Student: The target is YdeE, a putative transcriptional regulator from Bacteroidota, or possibly one domain of it: METFTLLGPVIRTTNQNGQAAHDIPALWQRFFAENLAAAIPGRVDNAIYCLYTDYETDHTGPYTTLLGCRVEAGTQAPAGMETRTVPAGQYHEIVAKGNLDSGIIYDAWVTIWQSDLPRAFTADFEVYGERAADPADAEVSIFVAVR

The starting binder is an antibody Fv: VH: QVQLQESGPGLVKPSETLSLTCTVSGGSINSLFSYWGWIRQPPGKGLEWIGSIYQGENTNYNPSLKSRVTISVDTSKNQFSLKMNSMTAADTAVYYCAREAIDLRLLLFNRVELYLDYWGQGTLVTVSS VL: QSALTQPPSVSGAPGQRVAISCTGSSANIGGAYVVHWYQQLPRTAPKLLIYGNSNRPSGVPDRFSGSQSGTSASLVITGLQPEDEADYFCQSVENSNLELVFGTGTKVTVL

A model of the two together, with the target as the first chain:
Amino acid sequence: METFTLLGPVIRTTNQNGQAAHDIPALWQRFFAENLAAAIPGRVDNAIYCLYTDYETDHTGPYTTLLGCRVEAGTQAPAGMETRTVPAGQYHEIVAKGNLDSGIIYDAWVTIWQSDLPRAFTADFEVYGERAADPADAEVSIFVAVR
Amino acid sequence: QVQLQESGPGLVKPSETLSLTCTVSGGSINSLFSYWGWIRQPPGKGLEWIGSIYQGENTNYNPSLKSRVTISVDTSKNQFSLKMNSMTAADTAVYYCAREAIDLRLLLFNRVELYLDYWGQGTLVTVSS
Amino acid sequence: QSALTQPPSVSGAPGQRVAISCTGSSANIGGAYVVHWYQQLPRTAPKLLIYGNSNRPSGVPDRFSGSQSGTSASLVITGLQPEDEADYFCQSVENSNLELVFGTGTKVTVL
């Protein structure tokens, strides 16, 4: 997978004490309510990305979540937004299929956490493209960085 | 499939509080990609949006009703509820609960778009002394 | 004024084409706005018919189509059938507080 740039609002969170279960939905709610996707300049596709990166250790420690879009390299972030570069490398793809309301994304992450994948903890991301347009019958790709 | 079912009293006295509950099955009330809404329809008339709730307890209300409406969620029962104070005969209507789906494709080109892809069957609420 | 304007009724014979307009009043249908359509058969709950101006959910026949231009949206039924006799509502989202706004409704009569 080649290097690419994501741009969007970010938060710093952790899975400890249910913090991510509050912080990540709050980021999505803000993304909707403030119409942030439409404000992202230089978009190169029609997908929304949810990126997990800047891991201090692994999935048990602090990490950054960016919710945004893929943009041309060098695109300047508006105030309140940031860029992250997703590094080139090997990624394992898991495709979550079904009703987004039925927890298919979380179930996919549970599968990843229970697996023996040699995770790199550099950048992991979810792709909400055209196949995710109908939440009742969606396909969302999850890419996990591996060594 | 997501299914929604309204429950509550069909008769309310004037000045009392209406309390309705919507039970959601086949999906989670905590979805990142849905709002949960209440809509009413007076007999022989059109549809009126009452209000919506998003997980994290963020609510939006019809400004004309806001002063007397509260929408809440009980995640342990996968339910959301409507309370409407100071009921009058003008509030006689069929009350629907519905899922308000977010069109993720349109976020890039437009403001947030919400459409109602699953509806409850509706419950008639009559306000009568 | 927040309601979307629709004609109160339209009619057609079986096999004919009917069109239902939906017109916004202000921050309205044009440009960035999108319209969704619902069919309400007699004594039933509304059912999603068209979303995002022109997308049909699974199970909706292709004789139903939607479009948007300027400050107006249109629902078209071709090959009109007796079971299409229903009330039809458009809906959009008003800005700032994610307020849902319905059209005034159109009764379709099949002659």
């Amino acid at each position: 997978m080649e290097t690419f740039t994501l741009l969007g609002p970010v938060i710093r969170t952790t899975n400890q004490n249910g913090q991510a279960a509050h912080d990540i939905p709050a980021l999505w709610q803000r993304f909707f309510a403030e119409n942030l996707a439409a404000a992202i300049p230089g978009r190169v596709d029609n997908a929304i990305y949810c990126l997990y990166t800047d891991y201090e250790t692994d999935h048990t420690g602090p990490y950054t979540t960016l919710l945004g879009c893929r943009v041309e390299a060098g695109t300047q972030a508006p105030a309140g937004m940031e860029t992250r570069t997703v590094p080139a490398g090997q990624y394992h793809e898991i495709v979550a299929k079904g009703n987004l309301d039925s927890g298919i994304i979380y179930d996919a992450w549970v599968t990843i956490w229970q697996s023996d994948l040699p995770r790199a903890f550099t950048a992991d991301f979810e792709v909400y493209g055209e196949r995710a347009a109908d939440p009742a019958d969606a396909e969302v790709s999850i890419f996990v960085a591996v060594r | 499939q997501v299914q929604l079912q309204e429950s509550g009293p069909g008769l309310v006295k004037p000045s009392e509080t209406l309390s309705l509950t919507c039970t959601v099955s086949g999906g989670s009330i905590n979805s990142l990609f849905s709002y949960w809404g209440w809509i009413r329809q007076p007999p022989g008339k059109g549809l009126e949006w009452i209000g919506s709730i998003y997980q994290g307890e963020n609510t939006n209300y019809n400004p004309s009703l806001k002063s007397r409406v509260t929408i809440s969620v009980d995640t342990s029962k996968n339910q959301f509820s409507l309370k409407m104070n100071s009921m009058t005969a003008a509030d006689t209507a069929v009350y629907y609960c519905a899922r308000e789906a977010i069109d993720l494709r349109l976020l890039l080109f437009n403001r947030v778009e919400l459409y109602l892809d699953y509806w409850g069957q509706g419950t008639l609420v009559t306000v009568s002394s | 004024q927040s309601a979307l304007t629709q004609p109160p009724s339209v009619s057609g014979a079986p096999g004919q084409r009917v069109a239902i307009s939906c017109t916004g009043s202000s921050a309205n249908i044009g440009g960035a706005y999108v319209v969704h359509w619902y069919q309400q058969l007699p004594r039933t709950a509304p059912k999603l018919l068209i979303y995002g101006n022109s997308n049909r959910p699974s199970g909706v026949p292709d004789r139903f189509s939607g479009s948007q231009s300027g400050t107006s949206a249109s629902l078209v039924i071709t090959g009109l059938q007796p079971e299409d006799e229903a009330d039809y509502f458009c809906q959009s989202v008003e800005n700032s507080n994610l307020e849902l706004v319905f059209g005034t409704g159109t009764k379709v009569t099949v002659l």

Where do they meet?

Tutor: The site spans helical target residues, including P25, W28, Q29 and F32, strand residues I48 and Y128, and loop residues such as R43, N46 and D101. Numbering is sequential along each chain. All structures and binding outcomes here are computed, not measured.

Student: Heavy-chain L32, in CDR-H1, rests against target P25 and W28. Which way does L32N move binding?

Tutor: Sharply downward in the prediction, with no reliable pose. Polar asparagine is probably a poor substitute for leucine against those rings.

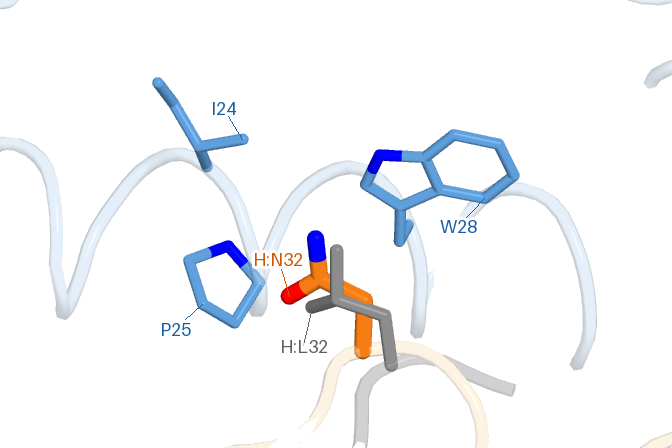
Heavy-chain L32N near target P25 and W28, with the old side chain gray, the new one orange and target residues blue. Dashes in these pictures mark polar contacts in a single prediction; the text goes by what most predictions agree on, which may be fewer bonds.

Student: Heavy-chain S31 hydrogen-bonds to target D101. Does S31K reduce the hold?

Tutor: Yes, the predicted hold is greatly reduced, and placement becomes uncertain. Despite its complementary charge, lysine may be too long here.

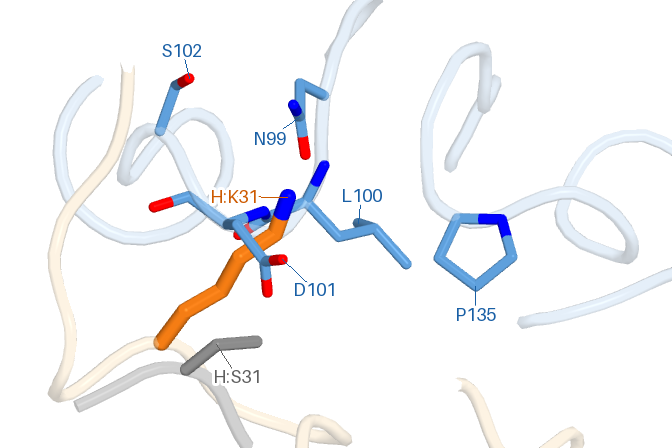
Heavy-chain S31K, overlaid on the parent pose, near target L100, D101 and S102.

Student: Heavy-chain I102, in CDR-H3, touches target F32. True or false: I102H binds less well than the parent sequence.

Tutor: True, far less well by prediction, with no dependable pose. The phenyl ring seems to prefer a hydrocarbon partner to polar histidine.

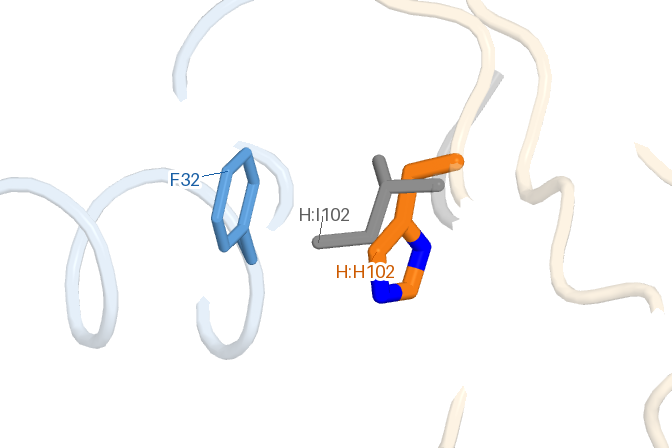
Heavy-chain I102H, overlaid on the parent pose, beside target F32.

Student: Heavy-chain R99 forms a salt bridge with target D101. Would R99Y lose grip?

Tutor: Yes, its modelled grip would loosen. Tyrosine hydrogen-bonds to D101, as does the heavy-chain F33 backbone, but neutral bonds apparently cannot replace the charge pair. Heavy-chain Y54 also leaves target F32.

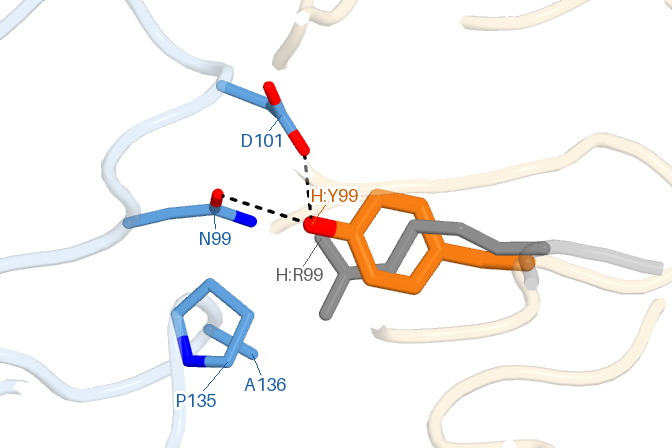
Heavy-chain R99Y near target D101 and P135.

Student: Heavy-chain S34 also hydrogen-bonds to target D101. In which direction does S34V take binding?

Tutor: Predicted binding deteriorates severely, leaving no trustworthy pose. Valine removes the hydroxyl and adds branched bulk near a charged group; either could be responsible.

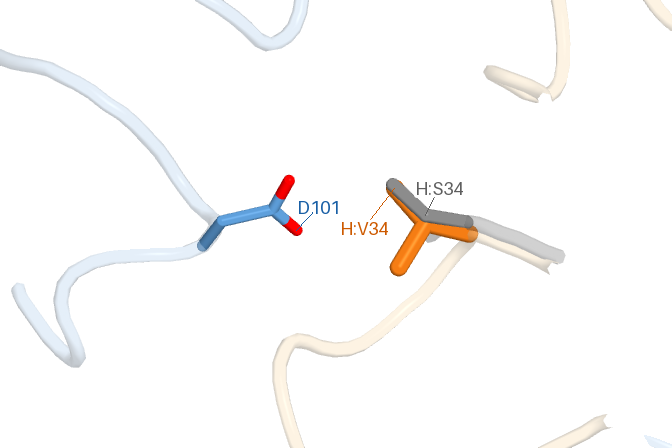
Heavy-chain S34V, overlaid on the parent pose, beside target D101.

Student: Heavy-chain F109, in CDR-H3, lies against target N46. Does F109R weaken the hold?

Tutor: No, the predicted hold becomes firmer, so this becomes the parent sequence. The arginine has no consistent target contact, but heavy-chain L107 gains target A37 and heavy-chain L108 gains target I48. Perhaps the loop settles better.

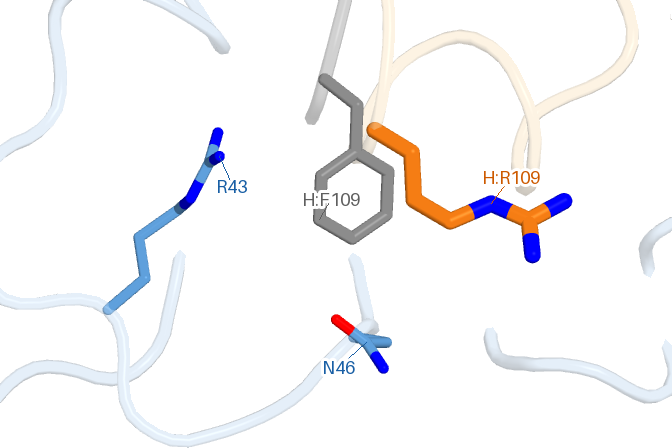
Heavy-chain F109R near target R43 and N46.

Student: Heavy-chain L108 touches target N46, A47 and I48, and its backbone hydrogen-bonds to target R43. True or false: L108R binds less well.

Tutor: True, as modelled. The backbone bond and N46 contact survive, but A47 and I48 are lost, suggesting that this patch needs a nonpolar side chain.

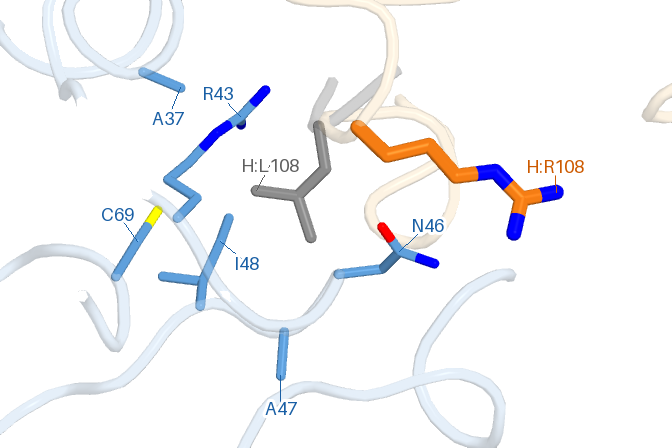
Heavy-chain L108R near target R43, N46, A47 and I48.

Student: Heavy-chain F33 nestles among target W28, F32, L100 and Y128. Would F33R lose grip?

Tutor: Yes, its expected grip would loosen drastically, and no convincing pose emerges. Burying a charge in this largely aromatic pocket is probably costly.

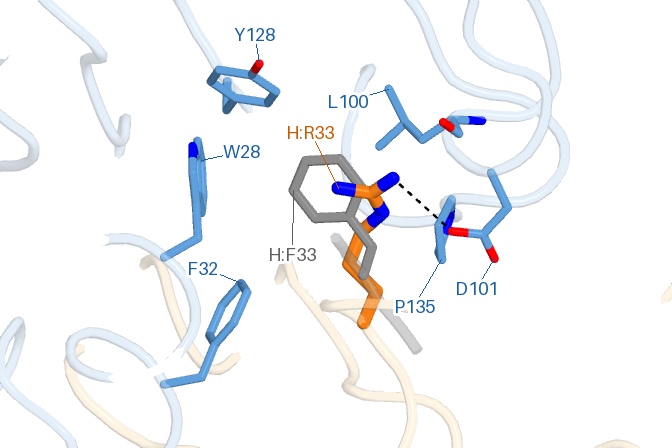
Heavy-chain F33R near target W28, F32, L100 and Y128.

Student: Heavy-chain A101, in CDR-H3, only grazes target P135. Which way does binding go with A101R?

Tutor: Upward in the prediction, and the change is kept. Arginine lies along P135 and forms a salt bridge with target D101, the likely source of the gain. Neighbouring contacts rearrange, and heavy-chain S34 gives up its bond to D101, so that bond appears dispensable here.

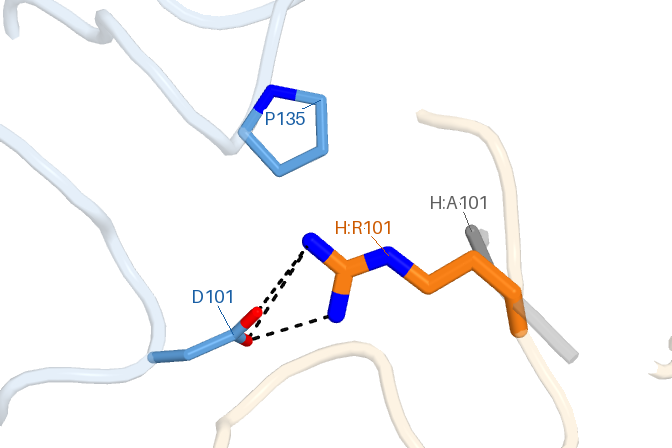
Heavy-chain A101R near target D101 and P135.

Student: In CDR-H2, heavy-chain Q55 touches target P25, and heavy-chain N58 touches target Q29. Does Q55F/N58I reduce the hold?

Tutor: No, the predicted hold is about the same, and the parent sequence stays. Phenylalanine still meets P25, while isoleucine meets Q29 and adds target A26. The extra nonpolar surface may bring little, or the changes may offset each other.

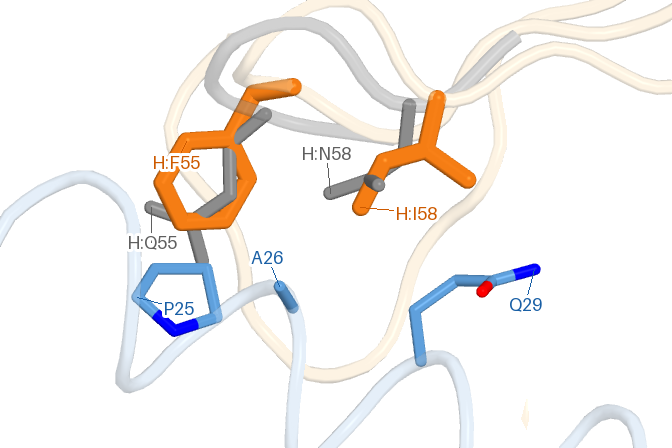
Heavy-chain Q55F/N58I near target P25, A26 and Q29.

Student: Heavy-chain N110, in CDR-H3, now sits against target A38. True or false: N110G binds less well.

Tutor: False; it is predicted to bind far better and is carried forward. Glycine only brushes target N35, A37, A38 and R43, while heavy-chain Y35 gains target F32. Removing the side chain may relieve crowding.

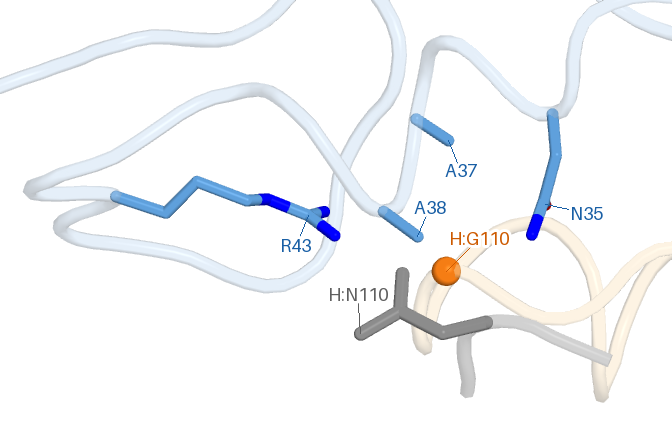
Heavy-chain N110G near target N35, A37, A38 and R43.

Student: Heavy-chain S31 still bonds to target D101, and heavy-chain Q55 still touches target P25. Would S31N/Q55F lose grip?

Tutor: No, its computed grip would tighten, and both changes are kept. Each new residue preserves the old contact. Heavy-chain N58 gains a hydrogen bond to target Q29, while heavy-chain Y35 leaves target F32. A compact hydrogen-bond donor plausibly suits aspartate, and an aromatic ring suits proline, but neither change can be credited alone.

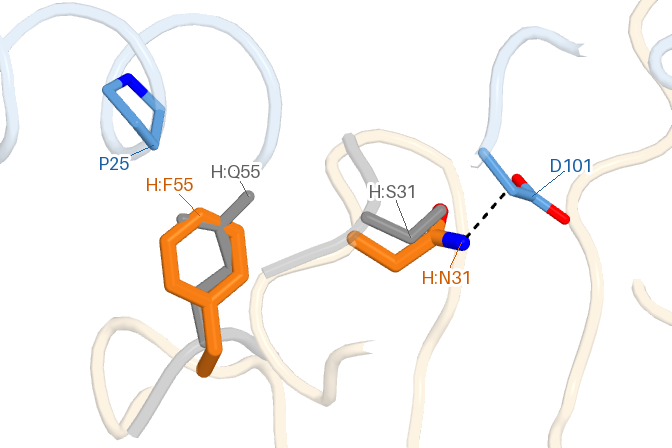
Heavy-chain S31N/Q55F near target D101 and P25.

Student: Heavy-chain V112, in CDR-H3, contacts target F32 and N35. What direction does binding take with V112P?

Tutor: Steeply downward, by prediction. Proline keeps N35 but loses F32. Heavy-chain G110 gains a backbone bond to N35, yet heavy-chain Y54, L104 and L108 all lose contacts. Proline's constrained backbone probably distorts the loop.

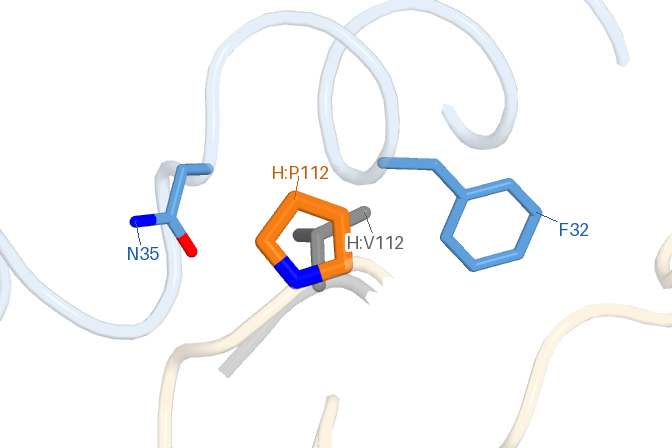
Heavy-chain V112P near target F32 and N35.

Student: Heavy-chain L107 leans on target F32. Does L107K reduce the hold?

Tutor: Yes, the modelled hold is much weaker. Lysine leaves F32, and its backbone bonds to target R43. Its loop neighbours find new contacts, but heavy-chain Y35 loses target Q29 and heavy-chain Y54 loses target P25. Removing a hydrophobic anchor seems to shift the pose.

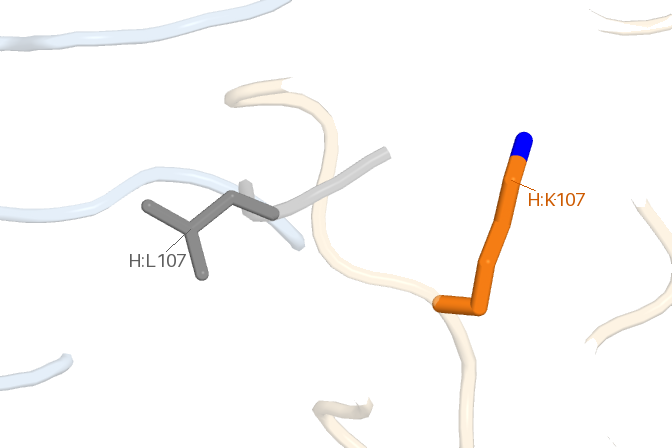
Heavy-chain L107K, with the parent binder overlaid on the new pose and no target residue close enough to draw.

Student: Heavy-chain G110 lightly touches target N35, A37, A38 and R43. True or false: G110A binds less well.

Tutor: False; it is predicted to bind about as well, so glycine stays. Alanine fits against A37 and A38, although heavy-chain Y54 loses target F32. Smallness seems to matter more than glycine's particular flexibility.

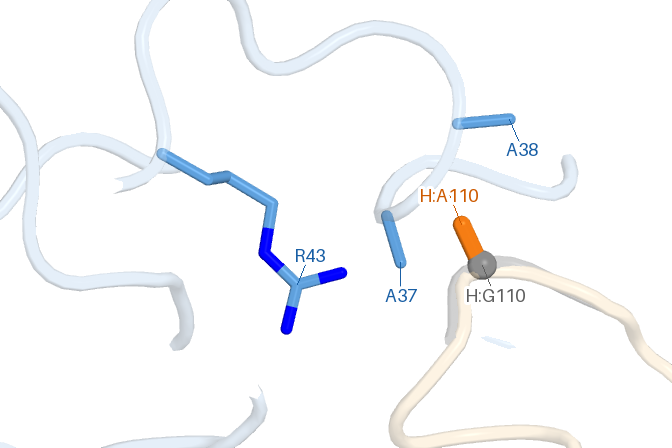
Heavy-chain G110A near target A37, A38 and R43.

Student: Which design is best overall?

Tutor: The one carrying heavy-chain S31N/Q55F/A101R/F109R/N110G, predicted to bind far better than the start: VH: QVQLQESGPGLVKPSETLSLTCTVSGGSINNLFSYWGWIRQPPGKGLEWIGSIYFGENTNYNPSLKSRVTISVDTSKNQFSLKMNSMTAADTAVYYCARERIDLRLLLRGRVELYLDYWGQGTLVTVSS VL: QSALTQPPSVSGAPGQRVAISCTGSSANIGGAYVVHWYQQLPRTAPKLLIYGNSNRPSGVPDRFSGSQSGTSASLVITGLQPEDEADYFCQSVENSNLELVFGTGTKVTVL

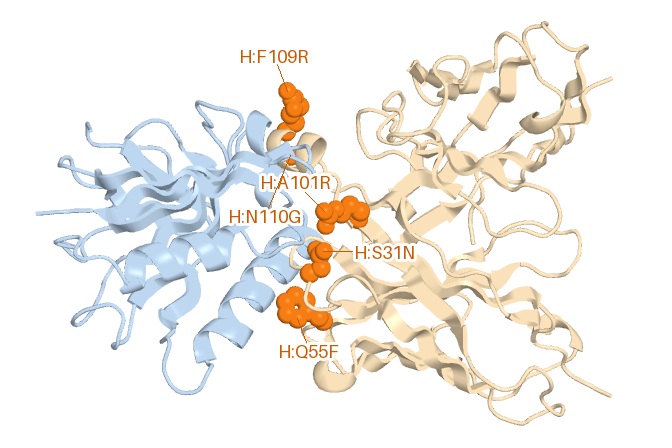
The final complex, with the target pale blue, the binder pale orange and side chains differing from the start as orange spheres.

Student: What does this target want from a binder?

Tutor: The predictions favor nonpolar cover for target P25, W28 and F32, supplied by heavy-chain L32, F33, I102, L107 and V112, with heavy-chain L108 against target A47 and I48. The light chain contributes little, just light-chain L98 against target A33.

At target D101, they favor heavy-chain R99 and R101, with compact polar residues at heavy-chain 31 and 34. They also favor glycine or alanine at heavy-chain 110 and arginine at heavy-chain 109, which pairs with target E130 in the final model.

They argue against polar or charged replacements for the hydrophobic anchors and, in the heavy chain, against lysine at 31, valine at 34, tyrosine at 99 and proline at 112.